# Editing a minibinder against receptor-interacting serine/threonine-protein kinase 3

The target is receptor-interacting serine/threonine-protein kinase 3 from Cyprinoidei, possibly a single domain of it.

Target sequence: MAGQVCFPPLVIRDDSLRCFVRIGAGGFGQIYRAKHTEWGMDVAIKLLLYKDGSASSIQREANLMFQGGNPNVIRIFGLYEGRVGEPLPPQSGLVMELMPKGSVAGLLQTLAAPPPWPLAFRMAHQIGLGMNFLHHLTPPLLHLDLKPSNVLLNDSLDAKASPARSRVPLDPHEHHDEPV

Starting binder sequence: MSKKEILKLLAYFFRFLILLFKKNGIDFEEIFRNFTKYIKDNLPDVDFSDEDFEFIKDLFEEDEDD

Folding the sequences together gives this model.
């Protein structure tokens, strides 16, 4: 369905969610865990910043829902609209797959040893597939800096790439120096 | 998928292995040997030459920054 046909994205609201817990924060937004009451599972919610360019990069990540998914890229389930259980103005965001085992960087710290070679090869293969998918999107999502902190793990220790923020170059001032 | 595209995936694969093991006492040559053995054992249908593997190796021995 290239470029012309989209199903409306699913919008997930607070009446389908409970037990909000803030699990991360950054200059580009906040991340919550919540339980989806109808699905019986935990999800991640990445809030868009109301006033800056991270909203436009989150919208590009949301467009992944229209180009299909990949098992080695973190799944986006839909849009979020709500207040995350707080007396705040309504906020928008993305509802995404929760990655319960955190990052590969965190795993390496916990192990205090290298992972077994079979696990390392499986994760490397999985990330290669995820990166290949992102590079072949229209427009491509380029991951400039692949590192263990940007690779997340589910309960089965399957490795998944976080969707890239924005493709490069996004801004005219960035075209000077970086090949893709 | 073209051979050029497969080589790009293998470069990501090898880079990720380096990042996994760099602080754990596994040296670069050991990572490279295990990488090439794995690829030869698990992708026999792709005709990779020793030069293809050396190309990938050389990308990371030089600390290349683009």
């Amino acid at each position: 369905m290239a470029g012309q046909v989209c199903f409306p994205p699913l919008v997930i609201r607070d009446d389908s969610l409970r037990c909000f817990v803030r699990i991360g924060a950054g200059g580009f937004g906040q991340i919550y865990r919540a339980k989806h009451t109808e699905w019986g599972m935990d999800v991640a919610i990445k809030l868009l910043l109301y006033k800056d360019g991270s909203a436009s990069s989150i919208q590009r990540e949301a467009n992944l829902m229209f180009q299909g998914g990949n098992p080695n890229v973190i799944r986006i389930f839909g849009l979020y609209e709500g207040r995350v259980g707080e007396p705040l103005p309504p906020q928008s965001g993305l509802v995404m797959e929760l990655m319960p085992k955190g990052s590969v960087a965190g795993l390496l710290q916990t192990l205090a040893a290298p992972p077994p070679w079979p696990l390392a090869f499986r994760m490397a293969h999985q990330i290669g597939l995820g990166m290949n998918f992102l590079h072949h999107l229209t427009p491509p999502l380029l991951h400039l800096d692949l590192k263990p902190s940007n690779v997340l793990l589910n309960d089965s220790l399957d490795a998944k790439a976080s969707p890239a923020r924005s493709r490069v170059p996004l801004d005219p001032h960035e075209h000077h120096d970086e090949p893709v | 998928m073209s051979k050029k595209e497969i080589l790009k995936l293998l470069a990501y694969f090898f880079r990720f292995l380096i990042l996994l093991f760099k602080k754990n006492g596994i040296d670069f040559e050991e990572i490279f040997r295990n990488f090439t053995k794995y690829i030869k054992d698990n992708l026999p249908d792709v005709d990779f030459s020793d030069e293809d593997f050396e190309f990938i190796k050389d990308l990371f021995e030089e600390d290349e920054d683009d």

Every structure here, and the effect of every edit, comes from prediction rather than measurement.

## F16R

Binder F16, on the first helix, sits against target V104, M123, A124 and V151. With arginine there, the variant ranks far worse than the starting design, which remains the template, the best design so far. No reliable binding pose emerges, probably because a charged group is costly to bury among these nonpolar side chains.

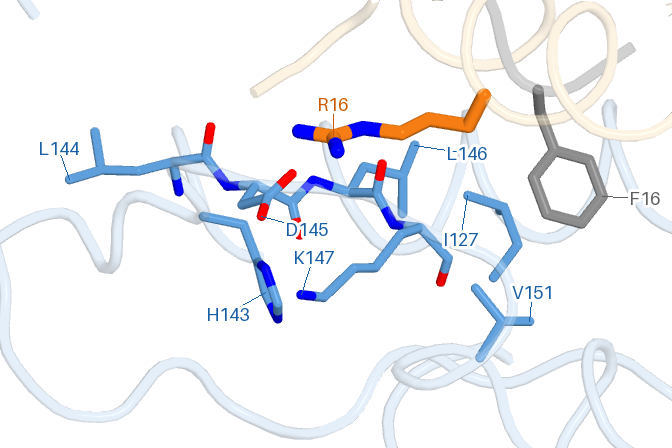
F16R laid onto the template's pose near target I127, L146 and V151, with the old side chain gray, the new one orange and target residues blue. These views use one predicted model apiece and draw its polar contacts as dashes; the description keeps to bonds found in a majority of the models.

## M1L, L19W and N34F

Binder M1 grazes target N132, L19 rests on target P148, and N34, on the second helix, meets target W117. Editing all three is strongly disfavored by the calculation, which can no longer place the binder with confidence. The new aromatic rings may crowd the interface, but their effects cannot be separated.

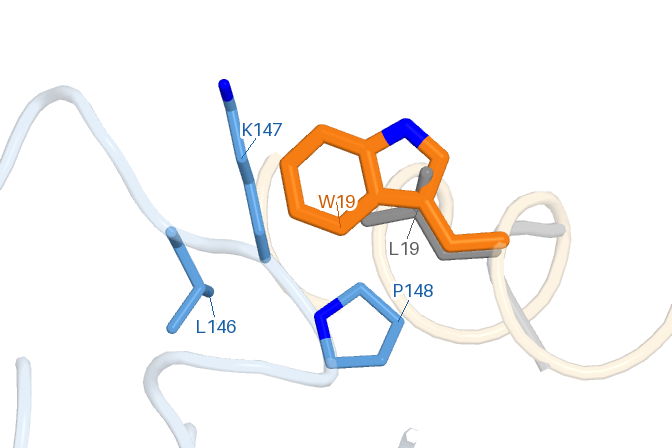
L19W beside target L146, K147 and P148.

## N34V

Here binder N34, against target W117, changes alone. The variant comes out behind in the prediction, although valine keeps that contact and also reaches target F121. The contacts do not explain the loss; perhaps a β-branched residue suits this stretch of helix poorly.

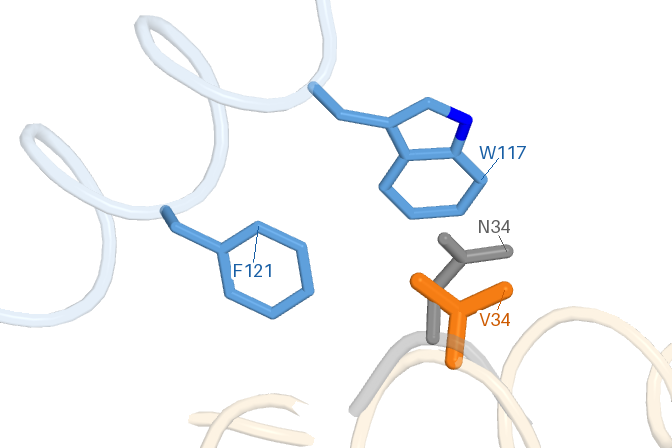
N34V with target W117 and F121.

## R15L

Binder R15, on the first helix, only brushes target L146. With leucine in its place the modelled interface improves, and this variant becomes the template. L15 settles against L146, while binder E5 picks up target H136. A compact nonpolar side chain is plausibly a better partner for the target's leucine than a long, charged one.

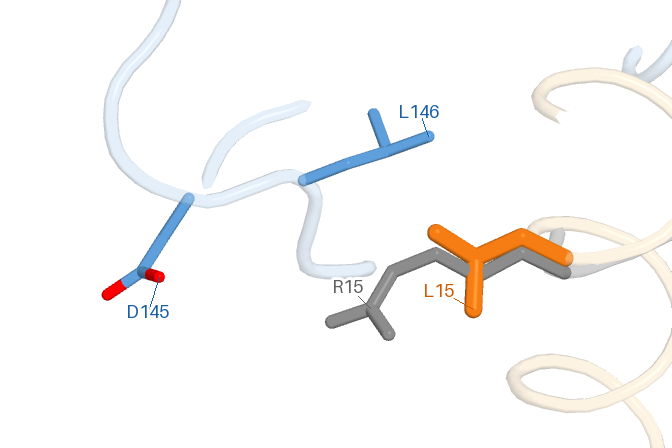
R15L next to target D145 and L146.

## K4E

This edit reverses the charge of binder K4, which lies early in the first helix and makes no consistent contact with the target. The ranking is essentially unchanged, and the template keeps lysine. Glutamate finds no steady partner either, which is probably why the charge matters little.

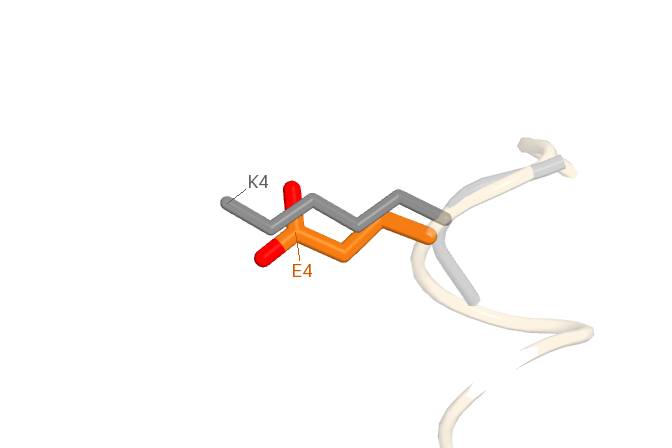
K4E, with no target residue near enough to draw.

## L9A, F21L and E30V

In the template, binder L9 lies over target G128, F21 nestles among target P114, P115, W117 and A120, and E30 skims target W117. The predicted effect of the combined edits is negative, so none is kept.

Binder A9 now touches target N132, L21 loses target P114, and V30 leans on target W117. Binder I26 also reaches W117, and F16 gains target P148. These additions may fail to make up for the smaller side chains at 9 and 21, though no edit is isolated.

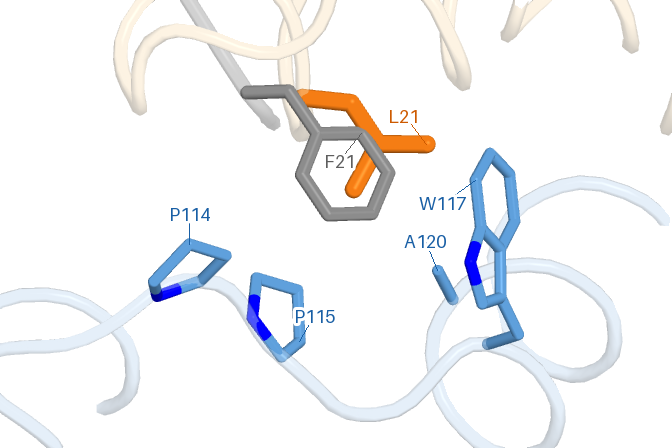
F21L among target P114, P115, W117 and A120.

## F16V, I31Y and Y38S

Binder F16 occupies a pocket lined by target V104, M123, A124, I127, L146 and V151. On the second helix, I31 lightly touches target W117 and Y38 lies against target F121. The variant falls far behind the template in the prediction and has no dependable pose. Valine would probably underfill the pocket, but losing the ring at 38 or adding one at 31 could also contribute.

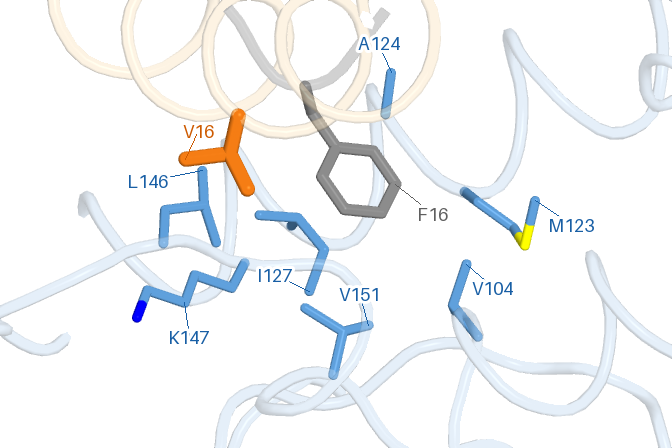
F16V laid onto the template's pose, amid target V104, M123, A124, I127 and V151.

## F35L

Binder F35, on the second helix, makes only glancing contact with target F121. Leucine here ranks far worse, leaving the binder without a trustworthy placement. So small a contact hardly explains so large a loss. The ring may instead brace the binder's own helices and hold the binding face in shape.

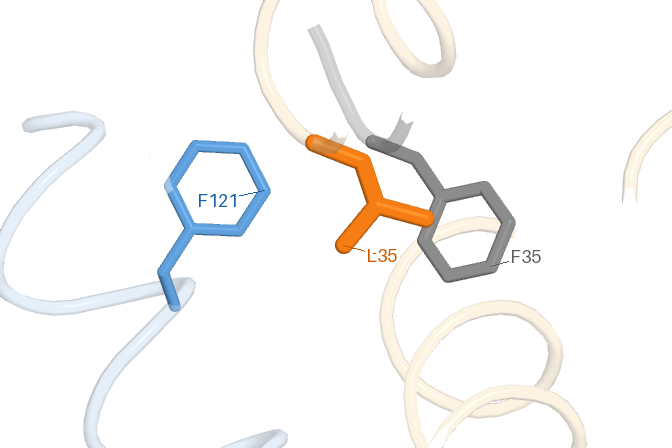
F35L near target F121.

## L9E, L20M and N34D

Binder L9 covers target G128, L20 fits against target L108, A120 and M123, and N34 touches target W117. With these edits the modelled interface deteriorates sharply, and the template stands.

Binder E9 spans target G128, L129 and N132, M20 trades target M123 for V104, and D34 adds target F121. Binder F16 also loses target M123 while gaining P148. Disturbed packing around position 20, or a carboxylate beside aromatic rings at 34, could be responsible, but the variant cannot single out a cause.

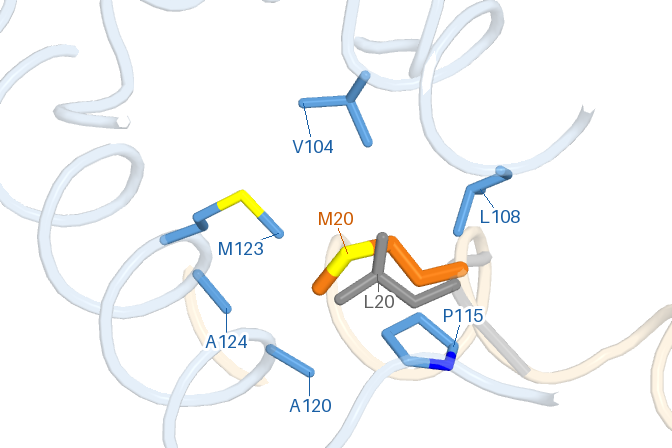
L20M with target V104, L108, A120 and M123.

## F16L, F21V and F35M

Three binder phenylalanines change together: F16 in the pocket around target V104 and I127, F21 by target P114, P115 and W117, and F35 at the edge of target F121. The calculation heavily disfavors the result and gives no convincing pose. Removing these rings may cost both interface packing and internal support, consistent with the earlier losses at 16 and 35.

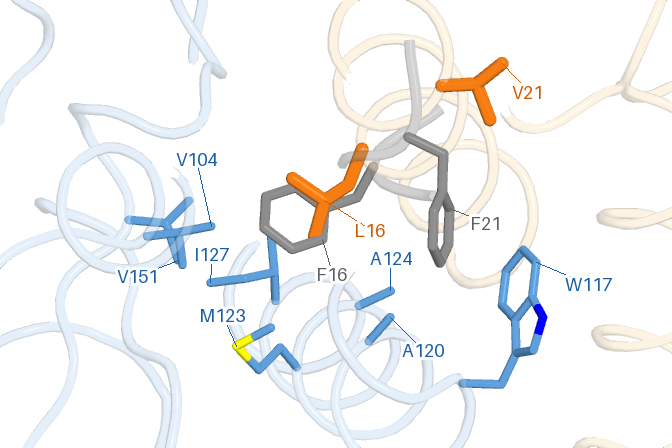
F16L and F21V with target V104, W117, A120, I127 and V151.

## F21Y

This edit adds a hydroxyl to binder F21, whose ring contacts target P114, P115, W117 and A120. The predicted effect is neutral, and phenylalanine stays. Tyrosine preserves those contacts and hydrogen-bonds to the backbone of target P115, while binder L20 loses target M123. The new bond may only repay the cost of taking the hydroxyl out of water.

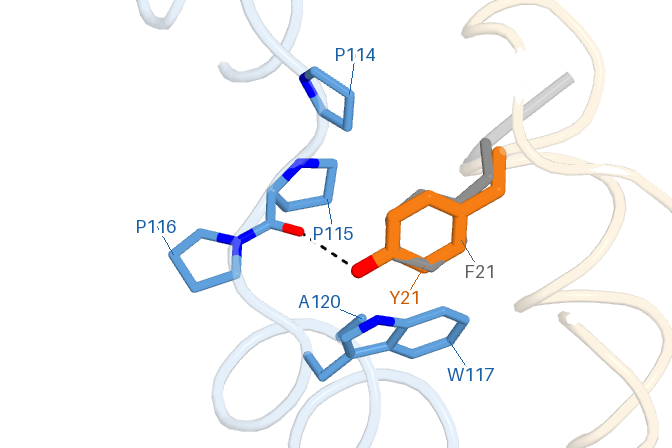
F21Y beside target P114, P115, W117 and A120.

## F13T

Binder F13, in the middle of the first helix, lies across target F121, A124 and H125. Threonine comes out about level in the prediction and is not carried forward. It gives up F121, retains A124 and H125, and hydrogen-bonds to the A124 backbone, while binder F16 gains target P148. These gains may offset the missing ring, which appears dispensable here.

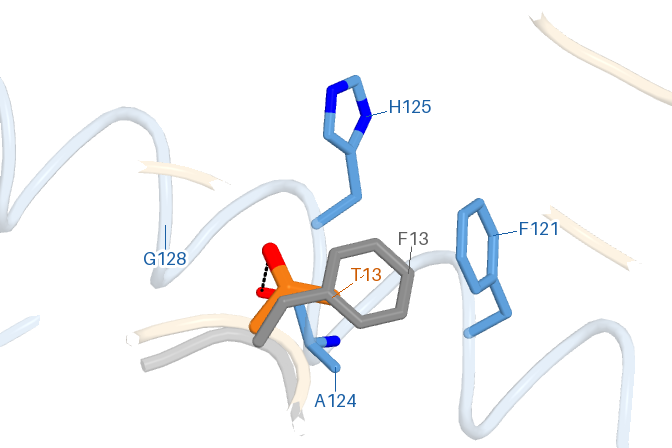
F13T against target F121, A124, H125 and G128.

## N24S

Binder N24, in the loop after the first helix, touches target P114. Serine is favored by the calculation and joins R15L in the template. The P114 contact persists, and the gains appear elsewhere: binder K8 meets target H135, and binder I26 meets target W117. A smaller loop residue may let the binder seat itself a little differently.

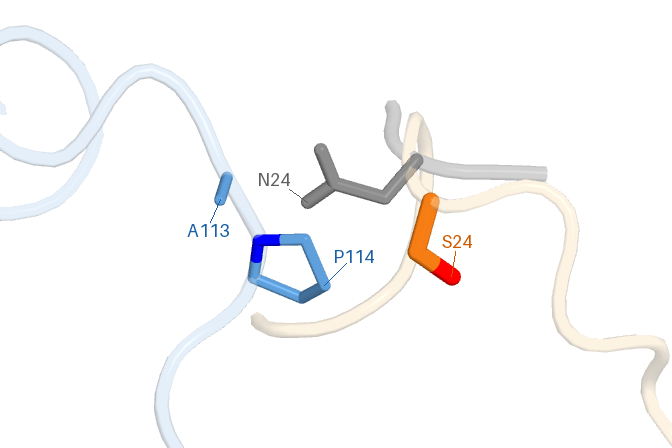
N24S next to target A113 and P114.

## K8T, L9E and N34R

In the updated template, binder K8 touches target H135, L9 covers target G128, L129 and N132, and N34 rests on target W117. This variant ranks better, and all three edits enter the template.

Binder T8 contacts target N132, H135 and H136, E9 keeps the leucine's contacts and adds a hydrogen bond to target H125, and R34 stays on target W117. Binder L43 also reaches H125, and F16 exchanges target M123 for P148. Polar side chains plausibly suit this patch of histidines and asparagine. Still, no single edit can take the credit, and L9E also appeared, without that hydrogen bond, in a strongly disfavored variant.

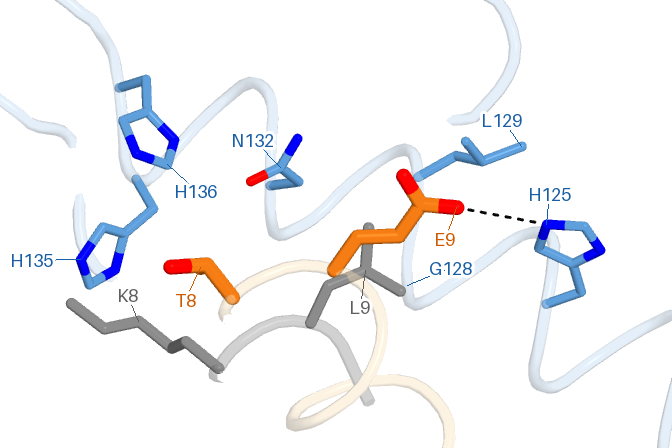
L9E and K8T with target H125, G128, L129, N132, H135 and H136.

## L19V

Binder L19, late in the first helix, sits against target L146 and P148. Shortening it to valine leaves the modelled interface about as good as before, so the template retains leucine. V19 keeps P148 but lets go of L146, perhaps at little cost because binder L15 and F16 already cover that residue.

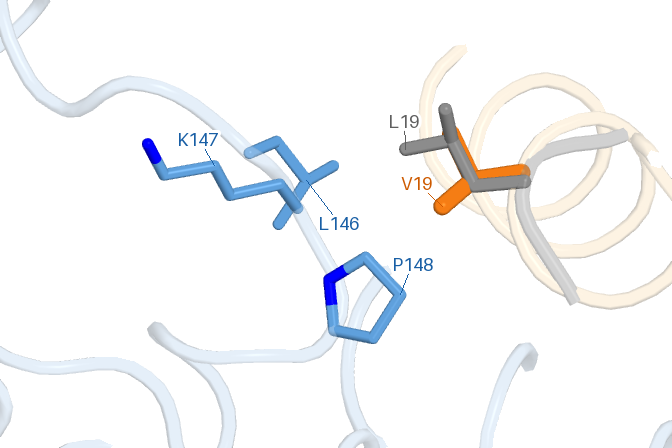
L19V near target L146, K147 and P148.

## R34M

Binder R34 lies along target W117. Methionine ranks about the same and is not adopted. It holds W117 and adds target F121, which suggests that the positive charge is unnecessary. What the two residues share is a long, flexible side chain that is comfortable in a helix.

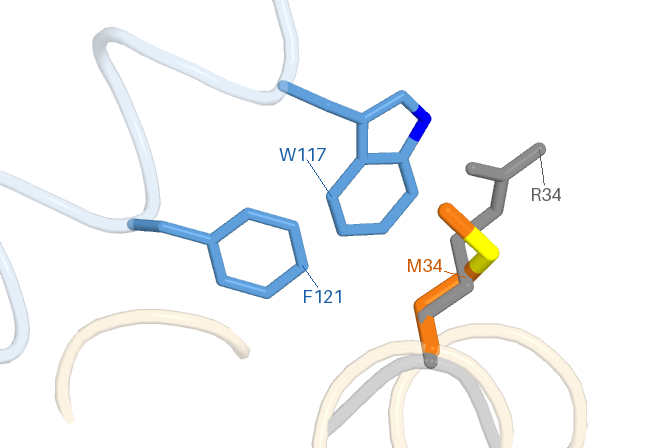
R34M alongside target W117 and F121.

## What this target wants from a binder

The best design carries K8T, L9E, R15L, N24S and N34R. It ranks far better than the start, and its interface is predicted with confidence.

Final binder sequence: MSKKEILTELAYFFLFLILLFKKSGIDFEEIFRRFTKYIKDNLPDVDFSDEDFEFIKDLFEEDEDD

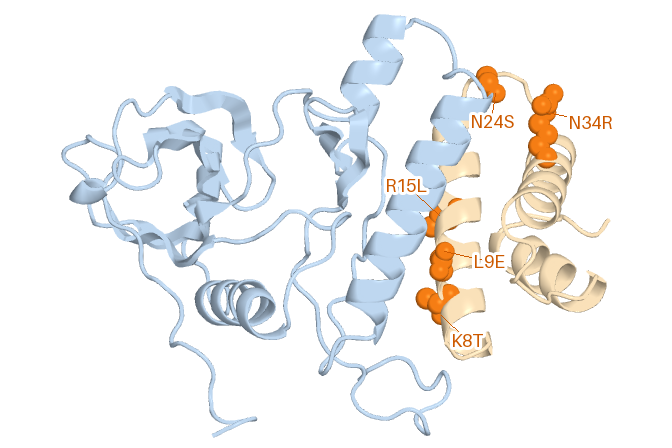
The whole final complex, with the target pale blue, the binder pale orange and the side chains that differ from the start as orange spheres.

The predictions favor a hydrophobic face on the binder's first helix, centered on F16 in the pocket around target V104, A124, I127 and V151. Binder L17 and L20 continue that face over target A120, and leucine is preferred to arginine at 15, beside target L146. Binder position 21 accepts phenylalanine or tyrosine against the target's prolines and W117, while 13 tolerates threonine and 19 tolerates valine.

Around this core, the favored design is more polar. Binder Y12, never edited, hydrogen-bonds to target H135, and T8 and E9, favored as a set with R34, face the target's histidines and N132. Serine suits the binder's loop at 24. On the second helix, Y38 covers target F121, and arginine or methionine at 34 serves about equally against target W117.

The predictions argue against arginine at 16, valine at 34 and leucine at 35, where phenylalanine matters despite scarcely reaching the target. Smaller aliphatic residues at 16 and 21 also look risky, although that evidence comes only from combined edits.